# Fitting a minibinder to a Streptomyces I36 peptidase inhibitor

How do you grip a surface where greasy side chains sit among charges and exposed backbone? Covering the greasy parts is rewarded, but every polar group you take away from water needs a new partner. That is the problem posed by our target, a Streptomyces protein of peptidase inhibitor family I36.

Here is the target: MNLRRKSAVTLSTLALAFAGIATTATPAAAIGGCPSGKLCLYEGTNFTSLTFTSASTKLCFDLASFGNGFQNGVRSYVNNLPVKAEVFHRINSSTIVLDGTISPGGSSSNTGSTTFGASGVVCTGGAR

And here is our 64-residue starting binder: QLSSDYGFGLPGKSPKEQLKLLLAYRKQAKKQGTSPEEFRDAITEHYPKFYKKYKKEIEEIVNQ

The predicted pose of the binder on its target:
Amino acid sequence: MNLRRKSAVTLSTLALAFAGIATTATPAAAIGGCPSGKLCLYEGTNFTSLTFTSASTKLCFDLASFGNGFQNGVRSYVNNLPVKAEVFHRINSSTIVLDGTISPGGSSSNTGSTTFGASGVVCTGGAR
Amino acid sequence: QLSSDYGFGLPGKSPKEQLKLLLAYRKQAKKQGTSPEEFRDAITEHYPKFYKKYKKEIEEIVNQ
Repeated sequence: MNLRRKSAVTLSTLALAFAGIATTATPAAAIGGCPSGKLCLYEGTNFTSLTFTSASTKLCFDLASFGNGFQNGVRSYVNNLPVKAEVFHRINSSTIVLDGTISPGGSSSNTGSTTFGASGVVCTGGAR
Repeated sequence: QLSSDYGFGLPGKSPKEQLKLLLAYRKQAKKQGTSPEEFRDAITEHYPKFYKKYKKEIEEIVNQ
């Protein structure tokens, strides 16, 4: 009885296995909730207080324009851009100092610094 | 050499001063190869109310 049932089940099982596993993968959870293709800068550690996002690959942004102005620095970050991001803190109205470079794909749950990017500027893709 | 132009703070300045700073920012972005579309996209992403209110002036700047 039922060689036909075994063949039908086998075909159905193979089709479901191929379709269900290969094609419906949920995108991996983004670190810090940072969207793909964006730079994300957080005013809190552990990816809390997401304050700045940008898809721009060659522009600078004044961080003082966002949230609480990053007055206590960039405390965590995720760089989902295909380009580097350079982070500067501000000494005064006309002077910024390079703190560091976030590589493409780089992230940190805690920069360990209240001056990293403080009241500063971020530049993507080598922008100035 | 660092320029104050990319440090423009649109909030807290008069609209005339903000548009002046935006023009300087556009000139620097153009010099380094940023397309009009990429520049517009950044402004609409970060300053959507400002863009809507001054769209004509901003579009003139974008297409510099």

Every complex here is a computed model, and every outcome is a prediction rather than a measurement. We compare each design with the best so far, the incumbent.

## p.Thr34Tyr

When p.Thr34Tyr is introduced into the starting binder, predicted binding is greatly weakened. This loop threonine hydrogen-bonds to the backbone of target Lys58 and rests against target Leu59. The variant cannot be placed reliably, so we can only infer that tyrosine holds its hydroxyl too far out to keep that bond.

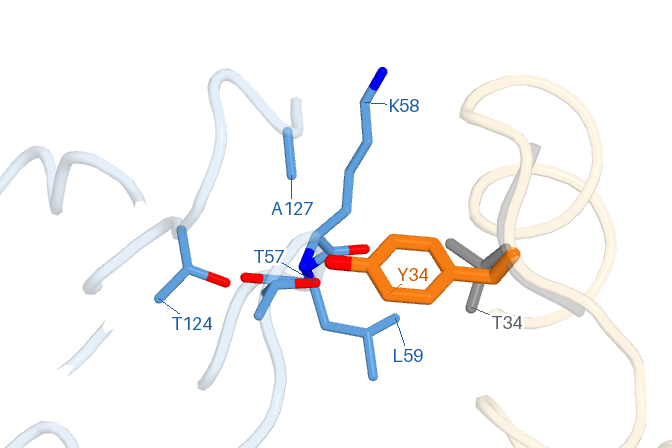
Here p.Thr34Tyr is overlaid on the earlier pose near target Lys58 and Leu59, with the old side chain gray, the new orange and the target blue. Only one of the repeated predictions is pictured each time, with dashes for its possible hydrogen bonds; the description keeps to bonds found in a majority of the models.

## p.Glu45Thr

If you make p.Glu45Thr, predicted binding drops sharply. Binder Glu45, in helix 2, forms a salt bridge with target Lys38. Short, neutral threonine cannot replace it, which may be why no convincing complex emerges.

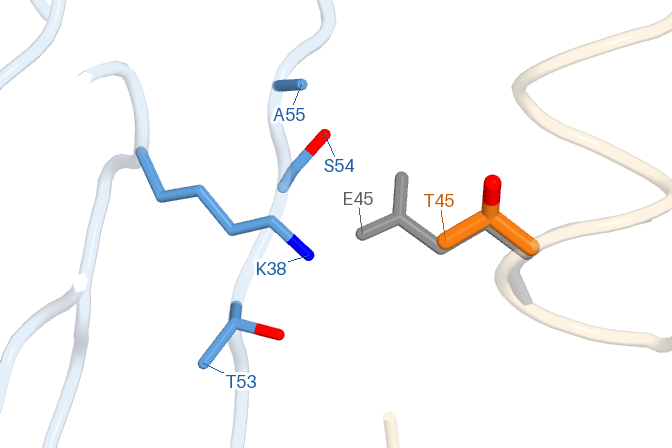
We see p.Glu45Thr on the earlier pose, beside target Lys38 and Ser54.

## p.Leu2Pro + p.His46Phe

Modelled binding by the p.Leu2Pro + p.His46Phe variant trails far behind the incumbent's. Binder Leu2 lies against target Phe88, Ile96 and Arg128. Binder His46 nestles among target Phe52, Phe61 and Phe66 while hydrogen-bonding to Ser54 and the Thr53 backbone. Proline restricts the chain and phenylalanine lacks histidine's nitrogens, but with paired changes and an uncertain structure, we cannot divide the blame.

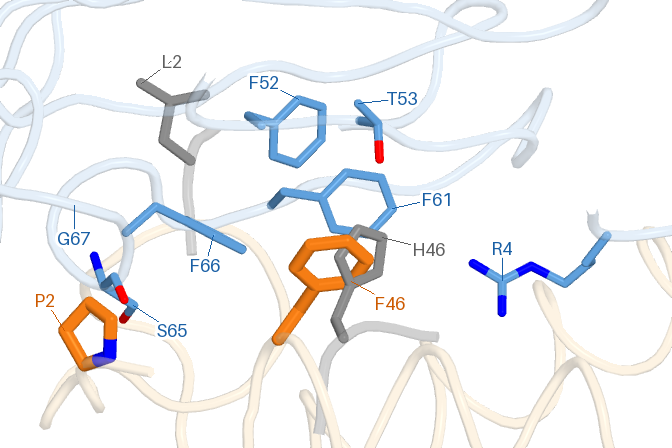
This is p.Leu2Pro + p.His46Phe, with target Phe52, Thr53, Phe61 and Phe66.

## p.Gly9Glu

When p.Gly9Glu is introduced, computed binding is much weaker. This loop glycine only grazes target Ser65, and the variant has no dependable placement. Perhaps the loop needs glycine's small size or backbone freedom.

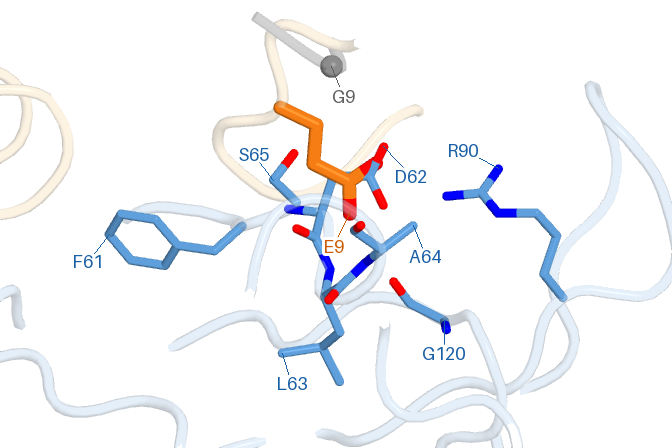
The earlier pose carries p.Gly9Glu near target Asp62 and Ser65.

## p.Thr34Asp

Make p.Thr34Asp, and expected binding falls steeply, with no trustworthy model of the complex. Aspartate is compact, but lacks threonine's hydroxyl and methyl. Together with tyrosine, it suggests that both size and chemistry matter beside target Lys58 and Leu59.

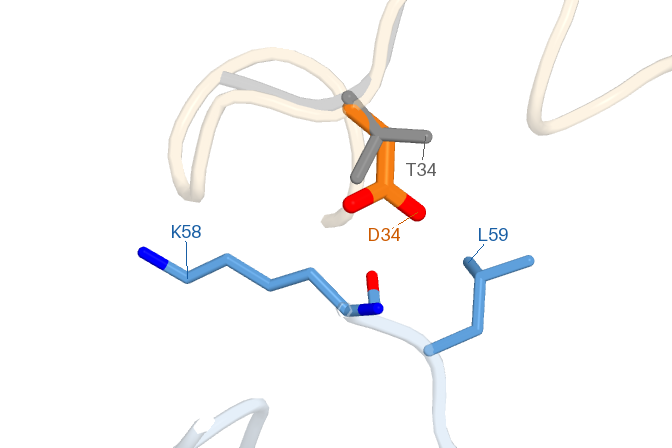
Here p.Thr34Asp is superimposed on the earlier pose by target Lys58 and Leu59.

## p.Glu38Ser

Predicted binding by the p.Glu38Ser variant falls far short of the incumbent's. Binder Glu38, in helix 2, merely brushes target Thr57 and Leu59, and the variant's position is unresolved. These contacts do not explain so large a loss.

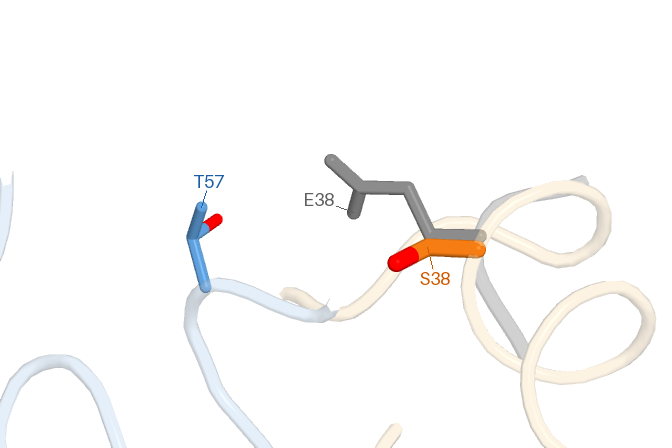
We see p.Glu38Ser on the earlier pose, beside target Thr57.

## p.Phe39Asp

When p.Phe39Asp enters helix 2, modelled binding is severely weakened. Binder Phe39 leans on target Leu59, while the variant finds no clear seat. A charge probably suits this greasy spot poorly, and may also unsettle the binder's fold. Our starting sequence remains the incumbent.

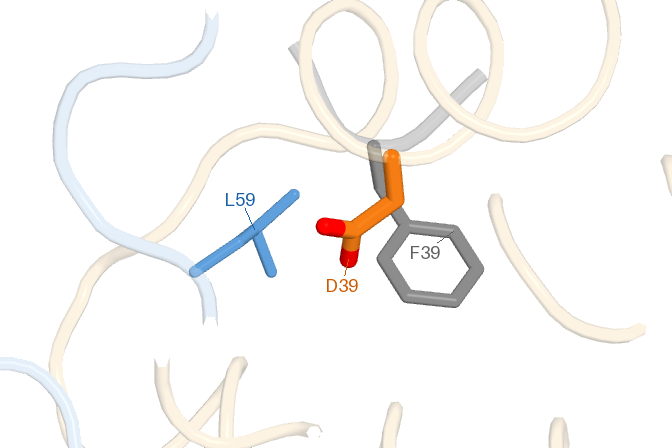
The earlier pose carries p.Phe39Asp next to target Leu59.

## p.Tyr6Phe + p.Gln32Trp

If you make p.Tyr6Phe + p.Gln32Trp, predicted binding goes up. In binder helix 1, Trp32 keeps glutamine's hydrogen bonds to target Lys58 and Arg128, and spreads across Leu59, Cys60, Ala127 and Arg128. Binder Phe6 only skims target Cys60 and Val121, where tyrosine sits snugly, while binder Glu38 gains contact with target Ser56 and Lys58. The broad indole is a tempting explanation, but neither change is tested alone. We carry both forward.

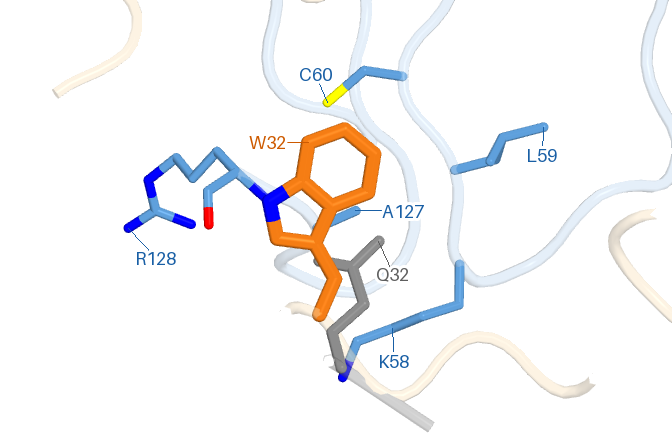
This is p.Gln32Trp among target Lys58, Leu59, Cys60, Ala127 and Arg128.

## p.Glu38Asp + p.His46Phe

Computed binding by the p.Glu38Asp + p.His46Phe variant lags far behind the new incumbent's. Binder Glu38 now hydrogen-bonds to target Thr57 and the backbone of Thr57 and Lys58, which the shorter aspartate scarcely reaches. Binder Phe46 keeps histidine's aromatic neighbours but loses the bond to target Thr53. Either loss could matter.

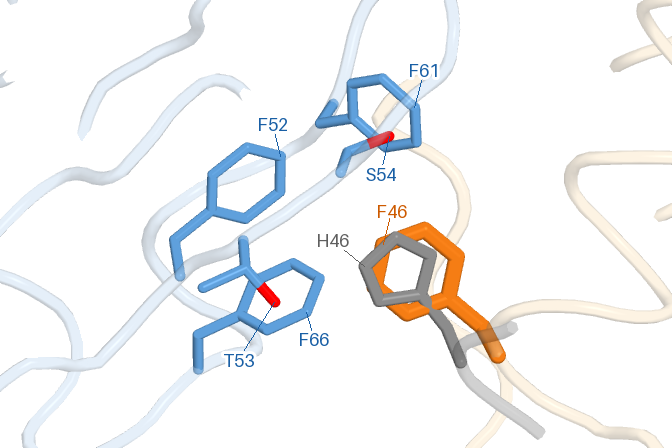
Here p.His46Phe faces target Phe52, Thr53, Ser54, Phe61 and Phe66.

## p.Gln1Val

When p.Gln1Val is introduced, predicted binding is essentially unchanged. Valine meets target Thr95, where the terminal glutamine has no lasting partner, but binder His46 loses contact with target Phe61. These effects may cancel, and we keep glutamine.

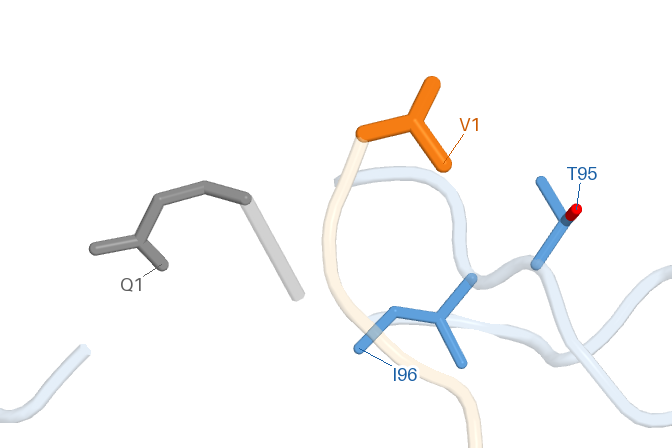
We see p.Gln1Val near target Thr95 and Ile96, with the old binder overlaid on the new pose.

## p.Glu38Tyr

If you make p.Glu38Tyr, expected binding plunges, and the complex becomes uncertain. A bulky phenol presumably cannot reproduce glutamate's hydrogen bonds around target Thr57 and Lys58.

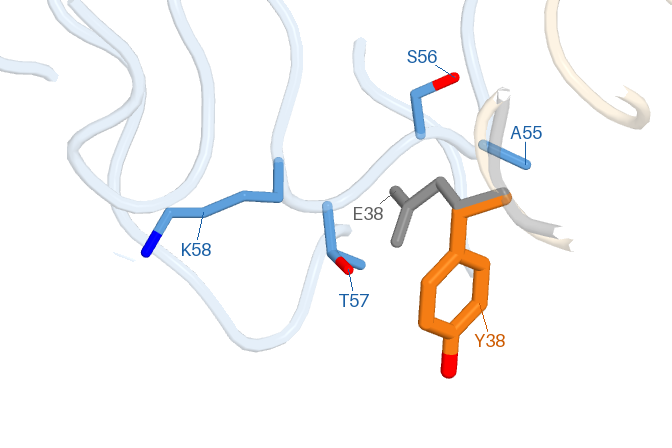
The earlier pose carries p.Glu38Tyr beside target Ser56, Thr57 and Lys58.

## p.Phe8Ile

Modelled binding by the p.Phe8Ile variant surpasses the incumbent's. At this loop position, both residues touch target Leu59 and Phe61 and pair, backbone to backbone, with Cys60 and Asp62. Elsewhere, small contacts come and go, offering no clear explanation. Perhaps beta-branched isoleucine favors the extended shape that pairing requires. This becomes the incumbent.

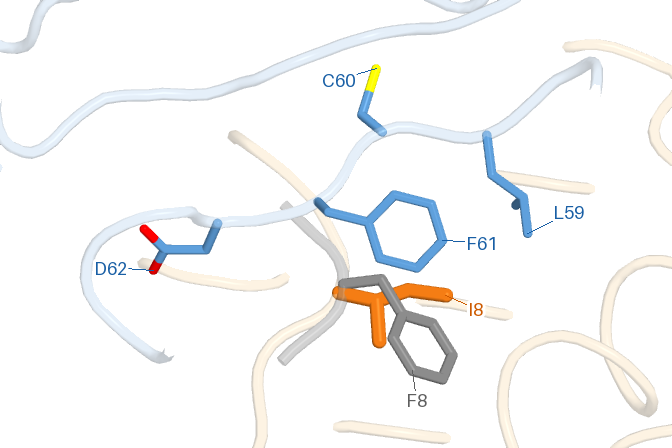
This is p.Phe8Ile along target Leu59, Cys60, Phe61 and Asp62.

## p.Glu38Asn

When p.Glu38Asn is introduced, computed binding is weakened. Asparagine still hydrogen-bonds to target Thr57 but gives up glutamate's bonds to the backbone there. Binder Tyr25 gains contacts with target Leu59 and Cys60, apparently too little to compensate.

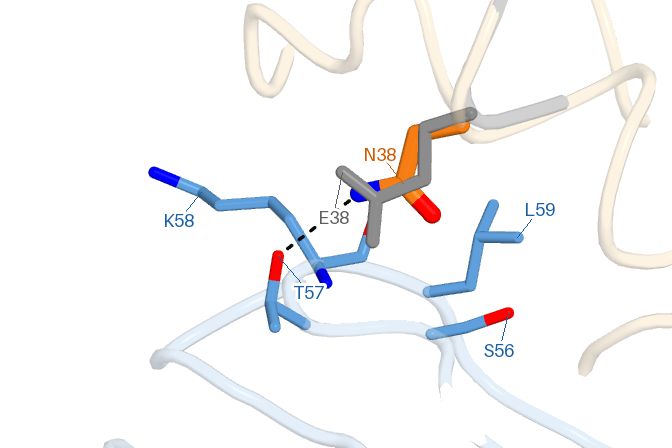
Here p.Glu38Asn sits by target Ser56, Thr57, Lys58 and Leu59.

## p.Gly9Asp

Make p.Gly9Asp, and predicted binding goes far down. Where glycine lightly touches target Asp62 and Ser65, aspartate presses against both, bringing negative charges together. Repulsion plausibly contributes, as it might for glutamate here.

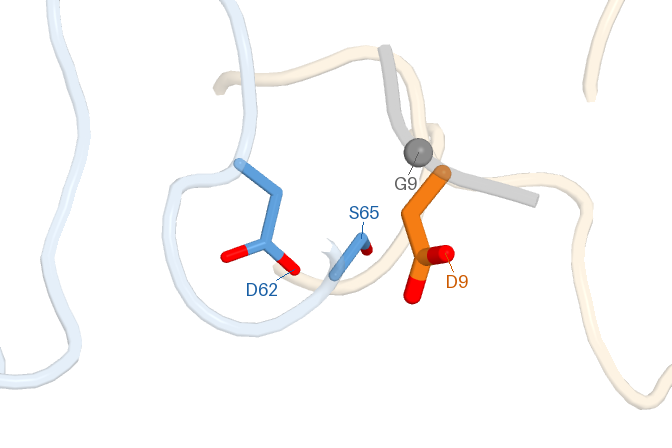
We see p.Gly9Asp beside target Asp62 and Ser65.

## p.Pro11Lys

Predicted binding by the p.Pro11Lys variant far exceeds the incumbent's. The loop proline has no regular target partner. Lysine lies against target Ser65, bonds to it through its own backbone, and also hydrogen-bonds to the backbone of target Gly67. Binder Leu2 and Ser4 gain bonds to the target backbone at Ile96 and Ser93, respectively. No salt bridge appears, so freeing the backbone from proline's ring may matter more than charge. We keep this change.

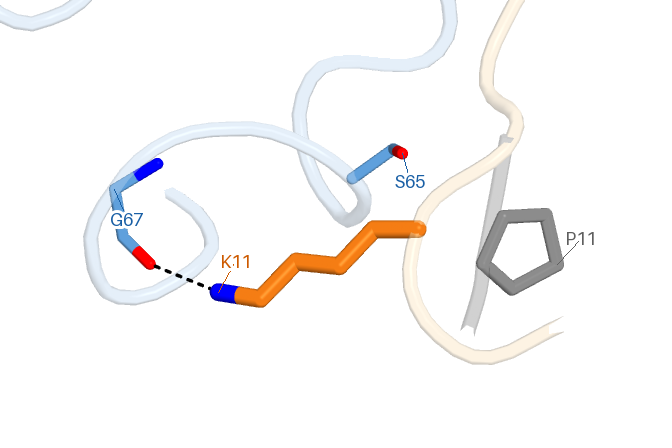
This is p.Pro11Lys with target Ser65 and Gly67.

## p.Gly9Tyr

When p.Gly9Tyr is introduced, modelled binding is greatly weakened. Tyrosine covers target Asp62, Ala64 and Ser65, more than glycine can, but binder Leu2 loses its hold on target Phe88 and Ile96. Tyrosine is neutral, so repulsion cannot explain every loss here; crowding or backbone strain could.

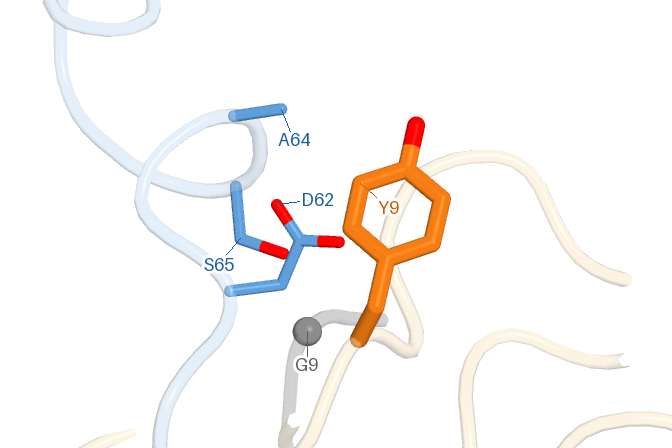
Here p.Gly9Tyr meets target Asp62, Ala64 and Ser65.

## p.Phe6Lys

If you make p.Phe6Lys, computed binding stays put. Binder Phe6 rests on target Cys60 and Arg128, whereas lysine just brushes Cys60, and binder Ser4 picks up target Ser94. The ring seems dispensable in this setting, but the incumbent stands.

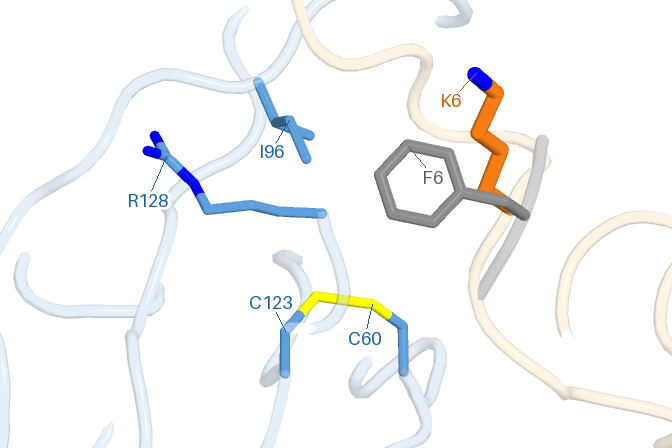
We see p.Phe6Lys among target Cys60, Ile96, Cys123 and Arg128.

## What this target asks of a binder

The best design carries p.Tyr6Phe + p.Phe8Ile + p.Pro11Lys + p.Gln32Trp. It is predicted to bind far better than the start, with a confidently modelled interface.

Here is its sequence: QLSSDFGIGLKGKSPKEQLKLLLAYRKQAKKWGTSPEEFRDAITEHYPKFYKKYKKEIEEIVNQ

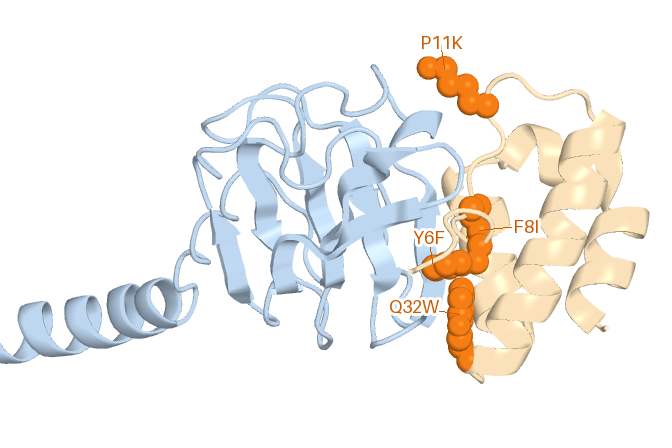
The whole complex shows the target in pale blue, the binder in pale orange and the changed side chains as orange spheres.

So what do the predictions favor? They favor a binder loop that pairs with the target's backbone: Leu2 beside target Ile96, and a branched, hydrophobic Ile8 along target Cys60 to Asp62. That loop does best with glycine at 9 and lysine rather than proline at 11, while positions 1 and 6 show some latitude.

Further along the binder, they favor packing combined with polar partners. Tryptophan at 32, tested only alongside Phe6, covers target Cys60, Ala127 and Arg128. The binder's small Thr34 hydroxyl, long Glu38 carboxylate and polar His46 ring all bond to target backbone, although histidine's contribution is never isolated. An acid at binder position 45 answers target Lys38.

And they argue against acid or bulk at binder position 9, aspartate in place of hydrophobic Phe39, and changes at 34, 38 or 45 that leave the target's polar groups without a partner.